The target is a gene transfer agent family protein.

Target sequence: MRPARSFVWPAGEHDFCLGIGELRALEQRSDAGCFVILTRLLTSQWKIDDVLQPIRLGLIGGGMDEREAQRTIDRALEIASPYSLAVPAATILHSFLMWDEEADQPGELKAGTEKAARRSRTEKQDGPSST

Starting nanobody, numbered sequentially rather than by an antibody scheme: ELQLVESGGGLVQAGGSLTVSCAASGDISGVYLMGWSRQAPGKERELVAEIFLGQMISYADTVKGRFTISRDNAKNTLYLQMNSLKPEDTAMYYCAARQIIGGDPVLHWGQGTQVTVSG

In silico complex, binder last:
Amino acid sequence: MRPARSFVWPAGEHDFCLGIGELRALEQRSDAGCFVILTRLLTSQWKIDDVLQPIRLGLIGGGMDEREAQRTIDRALEIASPYSLAVPAATILHSFLMWDEEADQPGELKAGTEKAARRSRTEKQDGPSST
Amino acid sequence: ELQLVESGGGLVQAGGSLTVSCAASGDISGVYLMGWSRQAPGKERELVAEIFLGQMISYADTVKGRFTISRDNAKNTLYLQMNSLKPEDTAMYYCAARQIIGGDPVLHWGQGTQVTVSG
Repeated sequence: MRPARSFVWPAGEHDFCLGIGELRALEQRSDAGCFVILTRLLTSQWKIDDVLQPIRLGLIGGGMDEREAQRTIDRALEIASPYSLAVPAATILHSFLMWDEEADQPGELKAGTEKAARRSRTEKQDGPSST
Repeated sequence: ELQLVESGGGLVQAGGSLTVSCAASGDISGVYLMGWSRQAPGKERELVAEIFLGQMISYADTVKGRFTISRDNAKNTLYLQMNSLKPEDTAMYYCAARQIIGGDPVLHWGQGTQVTVSG
């Protein structure tokens, strides 16, 4: 699981984390899979919950209780539009959906490896990479 | 068809400064993230800095305060200004871009530019 990340956004600087529990809760709120929600954010086809819930659930995953997270959202909406908040929402969601993809890009390696990386998220278990 | 070409790497003394560049060419529509990653010999690639939607900048803790990412939208060029360089910053530096094409995210990498910090 990716550790929390700090982001600066209209309501200040906070720690965010979207673990599996938060991601599942997001899917329930937006009635869509997480990649669909991210795509909506990136293509300006989002619903309000696609914007607000990644931020709120990210704050909770980062250590806030639910009441504090909601107050933080309310304050953010006093000073920034949902349009402005879509950027941090997308940033947070993307950061926790795709955090390990950069570790395996083979193009950097003339070091001559082609066994690109399908096995993937297993680098922490250090699974056998032969084959 | 988006292409990323890095330049500006080289040898620099510890404590020195260097700026690397990444020129993006081709179809840039739908590019939503650009950033820099680096890989030292025998180590995993790590994210160094990124700009999301042209607005949200983030840095790895190991480079905060020393490195500055920026983008010149008119030239479609991404920069990484590296100050107070340390031998630990020695790595191949890669430009990356993420693009939505037909609803699918696509990750692009450049070939990299070597930065070597001696001393």

Every structure and ranking here is a computed prediction, not a measurement.

## Mutant 1: L33N and M56Y

In the binder's CDR1, L33 grazes target H94, while M56 in CDR2 rests against target F7, V87, P88 and T91. With L33N and M56Y, the mutant ranks worse than the start. No reliable pose emerges, so neither replacement can be singled out.

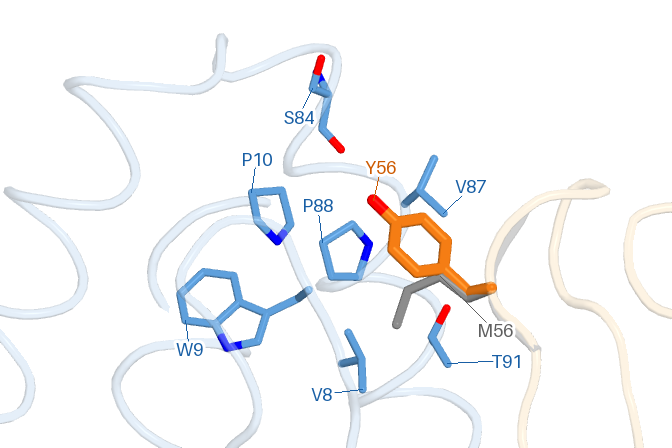
M56Y laid onto the starting pose, with the old side chain gray, the new one orange, and target residues including V87, P88 and T91 blue. Each close-up shows one of several predicted models, with close polar atoms joined by dashes; only those that persist from model to model count as bonds in the text.

## Mutant 2: I100W

I100W enlarges a CDR3 residue that sits against target L42. The mutant ranks about the same, and the start remains the best design so far. Tryptophan reaches target F35 and T39 as well as L42, and the shifted pose adds two salt bridges elsewhere. Extra contacts alone evidently do not improve a design.

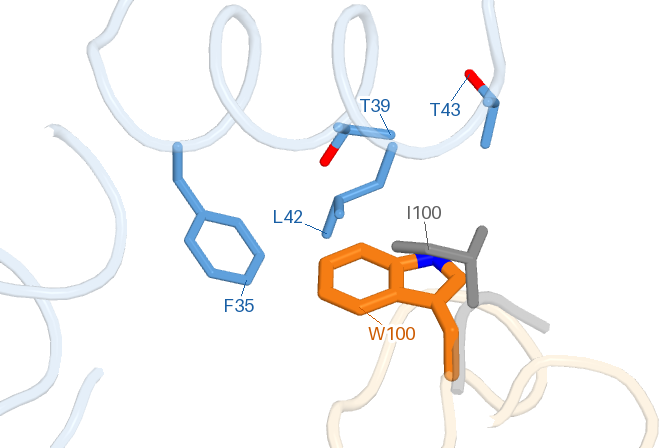
I100W beside target F35, T39, L42 and T43.

## Mutant 3: Y32T and F52S

Binder Y32 and F52 both lean on target L42 and H94, and F52 also meets A90 and T91. Replacing them through Y32T and F52S gives a mutant that ranks far worse. Its placement is uncertain, but small polar side chains probably cannot cover this helical surface as the rings do.

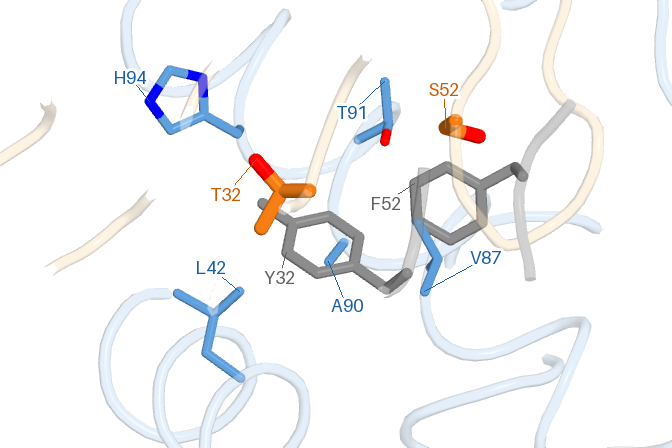
Y32T and F52S with target L42, A90, T91 and H94.

## Mutant 4: I100L

I100L moves a branch in the side chain touching target L42. This mutant ranks far better and becomes the best design so far. Leucine keeps that contact, while the binder shifts and its E50 forms a salt bridge with target R5. That bridge also appears with tryptophan, so leucine's shape is the likelier explanation.

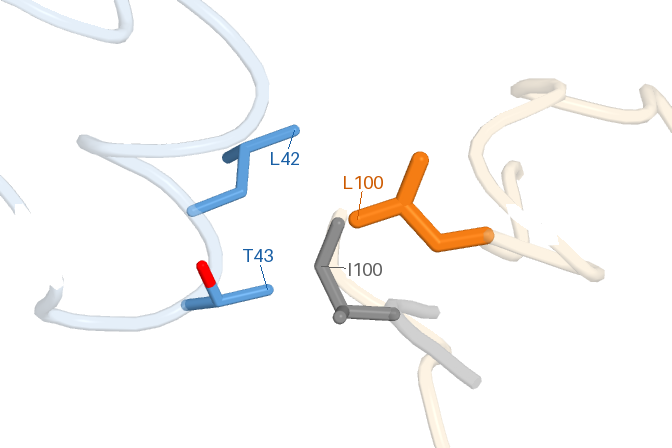
I100L next to target L42 and T43.

## Mutant 5: P105D and L107N

In CDR3, P105 now lies against target M98, and L107 shares a backbone hydrogen bond with target E114. The P105D and L107N mutant ranks far worse. Both new residues only brush the target, and binder Y32 loses its hydrogen bond to target H94. Removing a rigid proline and a nonpolar leucine may unsettle the loop.

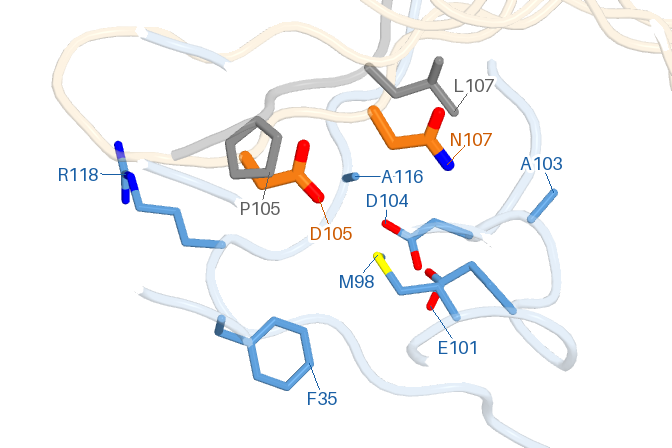
P105D and L107N with target F35, M98, E101 and A116.

## Mutant 6: S58T and R98Y

S58T changes a CDR2 serine hydrogen-bonded to target R5, and R98Y changes a CDR3 arginine salt-bridged to target E101. Together they rank better, and both are carried forward.

Threonine only skims target R5 and F7, but tyrosine settles against target H94 and M98, and binder L33 closes on H94 too. Aromatic packing may outweigh the lost polar contacts, though the two replacements' effects cannot be separated.

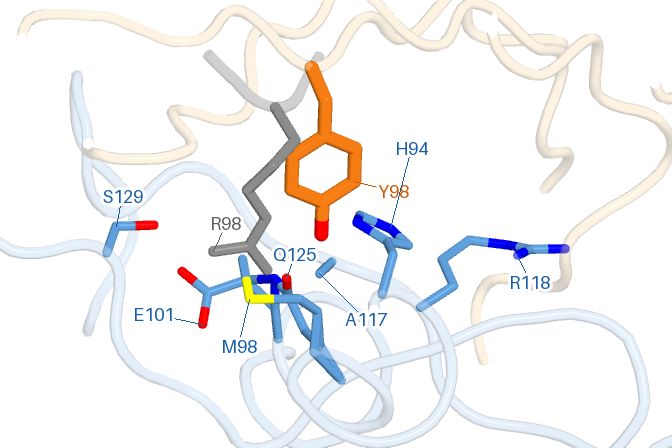
R98Y among target H94, M98 and E101.

## Mutant 7: L53V and Y98N

L53 in CDR2 touches target L42 and V87, while binder Y98 covers target H94 and M98. With the replacements L53V and Y98N, the design ranks far worse. There is no dependable pose to inspect, but shortening both side chains plausibly removes packing from two parts of the interface.

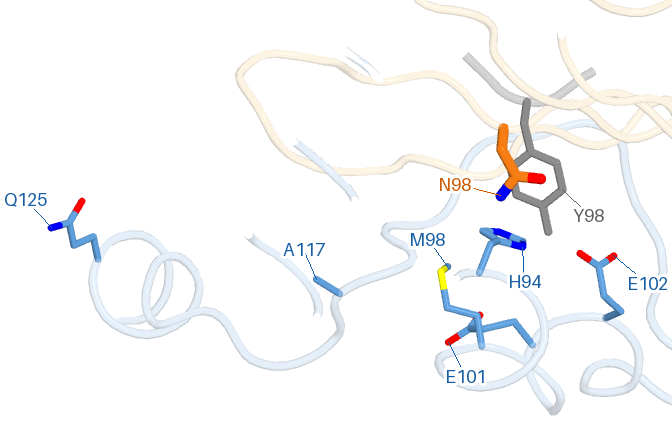
Y98N with target H94, M98, E101 and E102.

## Mutant 8: M56K

M56K puts a charge where the binder's methionine meets target F7, P88 and T91. It ranks far worse. Lysine touches target V87 and T91 and hydrogen-bonds to the V8 backbone, but the pose moves and the bridge from binder E50 to target R5 breaks. This largely nonpolar patch probably compensates poorly for taking a charge out of water.

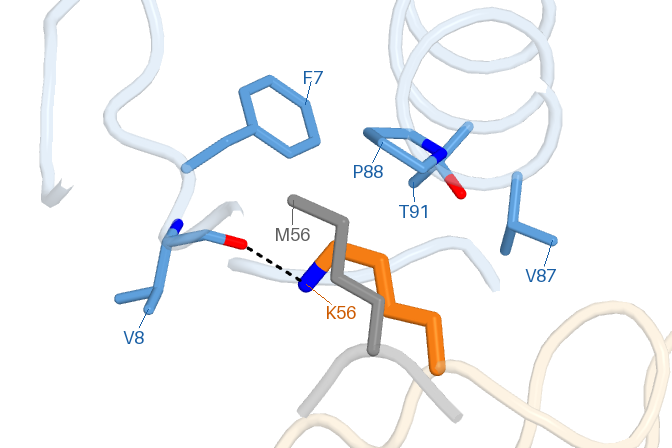
M56K amid target F7, V8, V87, P88 and T91.

## Mutant 9: A96K and Y98W

In CDR3, A96 has no lasting target contact, and Y98 lies on target H94 and M98. The A96K and Y98W mutant ranks better, making it the best design so far.

Lysine forms a salt bridge with target E102. Tryptophan keeps tyrosine's partners, reaches target E101 and hydrogen-bonds to E102. As the pose adjusts, binder R45 and K64 pair with target D104 and E13, respectively. A positive charge and a larger ring with a hydrogen-bond donor both seem suited to this acidic stretch, and either could drive the gain.

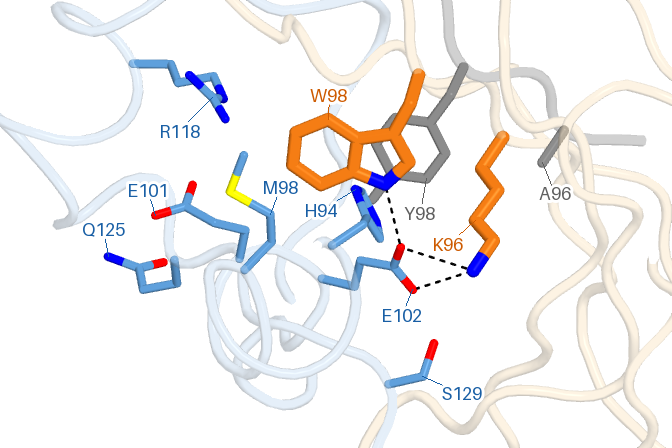
A96K and Y98W with target H94, M98, E101 and E102.

## Mutant 10: K96Y and L107N

K96Y and L107N replace two binder residues that touch target E102, the lysine through a salt bridge. The result ranks far worse. Tyrosine still meets E102 but cannot pair with its charge, and binder Y32 and L33 lose hold of target H94. Asparagine's hydrogen bonds to target E101 and E114 apparently do not make up for this.

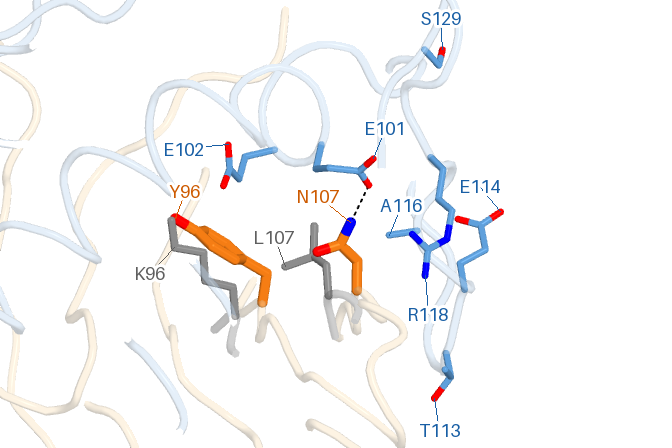
K96Y and L107N near target E101, E102 and E114.

## Mutant 11: L100V

L100V shortens the binder side chain resting on target L42, and the mutant ranks worse. Valine scarcely reaches L42, and binder R45 loses target D104. Like isoleucine, valine branches close to the backbone, which suggests that leucine's more distant branch fits this spot better.

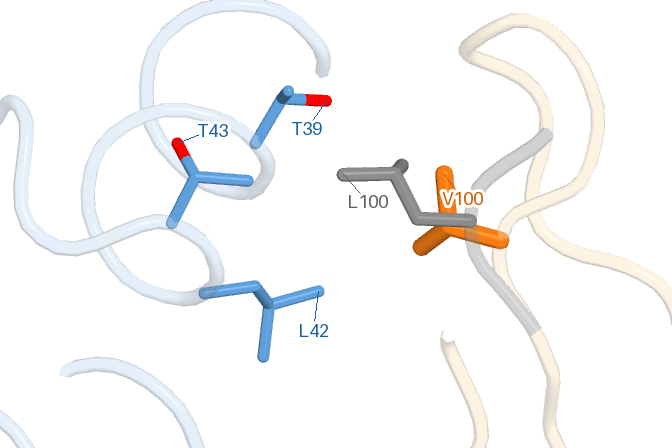
L100V beside target T39, L42 and T43.

## Mutant 12: F52H

Binder F52 spans target L42, A90, T91 and H94. With F52H, the design ranks worse. Histidine retains only T91, and binder R45 loses its salt bridge. The smaller, more polar ring probably fills this mostly hydrophobic site less well.

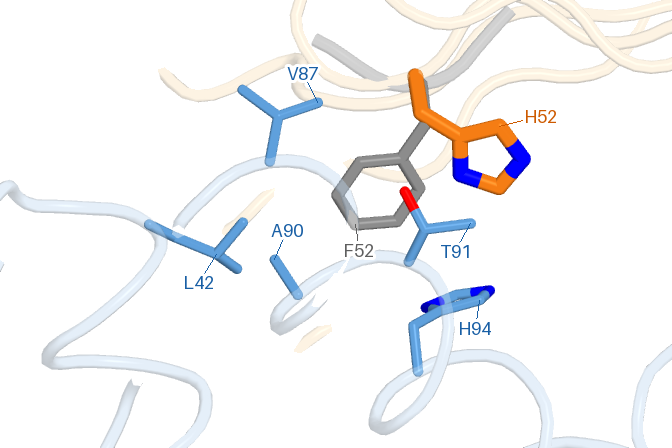
F52H with target L42, A90, T91 and H94.

## Mutant 13: F52Y and L53F

F52Y and L53F enlarge CDR2 neighbors that share target L42, with L53 also touching V87. This pair ranks far worse. Tyrosine hydrogen-bonds to target S95 but leaves L42 and A90. Phenylalanine keeps leucine's contacts and adds A90, while binder Q55 slips off target V87. The added bulk may push the loop out of position.

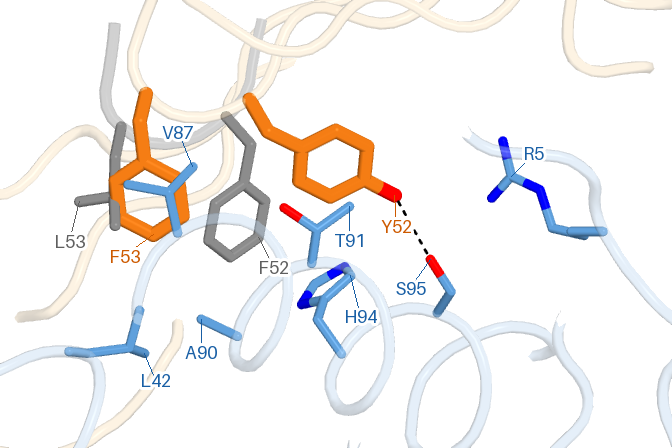
F52Y and L53F among target L42, V87, A90 and S95.

## Mutant 14: L53I and V106A

Binder L53 lies against target L42 and V87, while V106 in CDR3 just grazes target E114. Combining L53I with V106A gives a design that ranks far worse. The pose shifts, isoleucine holds only V87, and alanine has no consistent partner. Losing L42 may matter, although V106A could also alter CDR3's shape.

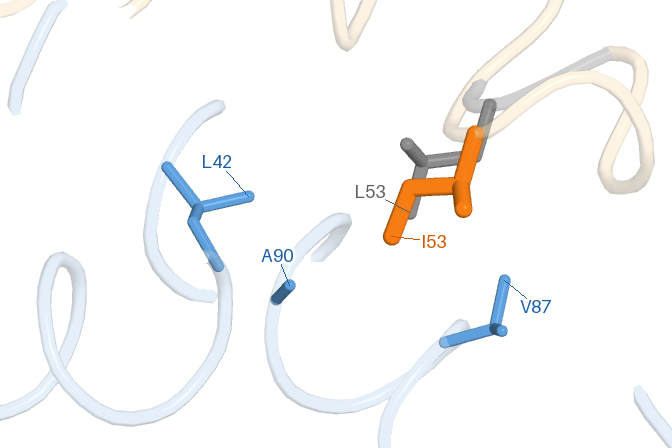
L53I beside target L42, V87 and A90.

## Mutant 15: L33R and L107W

L33R and L107W replace binder leucines that touch target H94 and E102, respectively. The mutant ranks far worse. Arginine contacts both of those residues, and tryptophan makes a backbone hydrogen bond with target E114. However, binder Y32 loses H94 and binder R45 loses its salt bridge, suggesting that the larger side chains disrupt the surrounding fit.

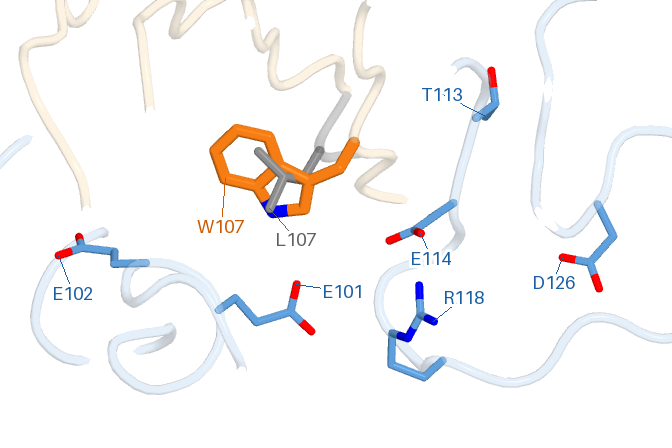
L107W near target E101, E102, T113 and E114.

## Mutant 16: T58D and L107P

Binder T58 touches target F7, and binder L107 touches target E102. With T58D and L107P, the design ranks worse. Aspartate keeps F7 and gains a salt bridge to target R5, but proline only brushes target E101, and binder R45 no longer pairs with target D104. Losses along the acidic loop may outweigh the new bridge.

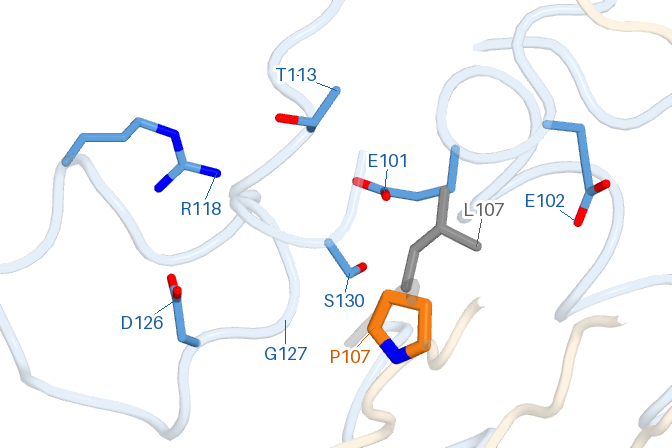
L107P near target E101, E102 and T113.

## Mutant 17: F52Y

F52Y alone adds a hydroxyl to the binder ring covering target L42, A90, T91 and H94. It ranks worse. Tyrosine again trades L42 and A90 for a hydrogen bond to target S95, so nonpolar packing seems more valuable here. The steeper drop in mutant 13 suggests that L53F adds a cost in that pairing.

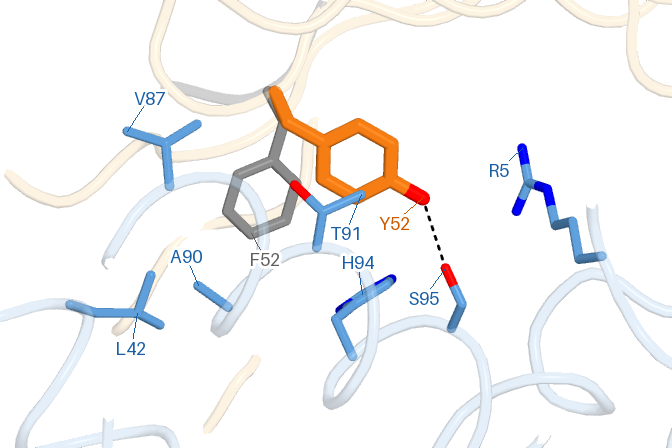
F52Y with target L42, A90, T91, H94 and S95.

## The best design and what the target wants

The best design overall is mutant 9, which ranks far better than the start and has a confidently predicted interface. It carries S58T, A96K, R98W and I100L.

Final sequence: ELQLVESGGGLVQAGGSLTVSCAASGDISGVYLMGWSRQAPGKERELVAEIFLGQMITYADTVKGRFTISRDNAKNTLYLQMNSLKPEDTAMYYCKAWQLIGGDPVLHWGQGTQVTVSG

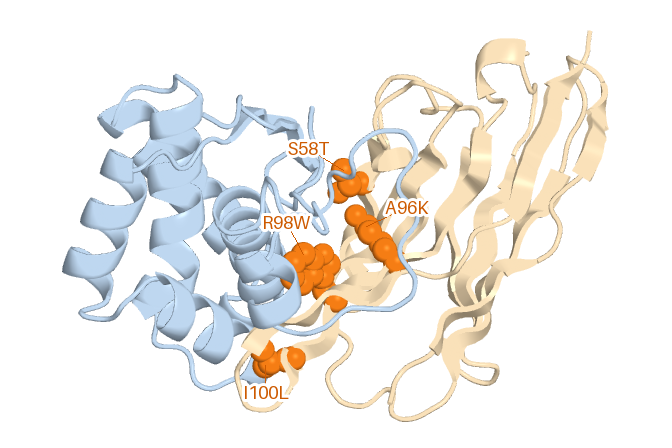
The final complex, with the target pale blue, the binder pale orange and side chains that differ from the start as orange spheres.

The predictions favor closely fitted nonpolar side chains against target L42 and the helix from V87 to H94. Single replacements give the clearest support to phenylalanine at binder position 52, methionine over lysine at 56, and leucine at 100. Binder Y32, L33 and L53 complete this surface, though their evidence comes from paired replacements.

Toward the target's acidic loop, the predictions favor a large aromatic at binder position 98 together with lysine at 96, supported by binder L107 against target E102 and binder R45 against target D104.

They disfavor a more polar ring at binder position 52, a positive charge at 56 and a shorter side chain at 100. Every pair that replaces binder L53 or L107 also ranks lower. In these models, a new hydrogen bond or salt bridge seldom pays when it costs existing packing.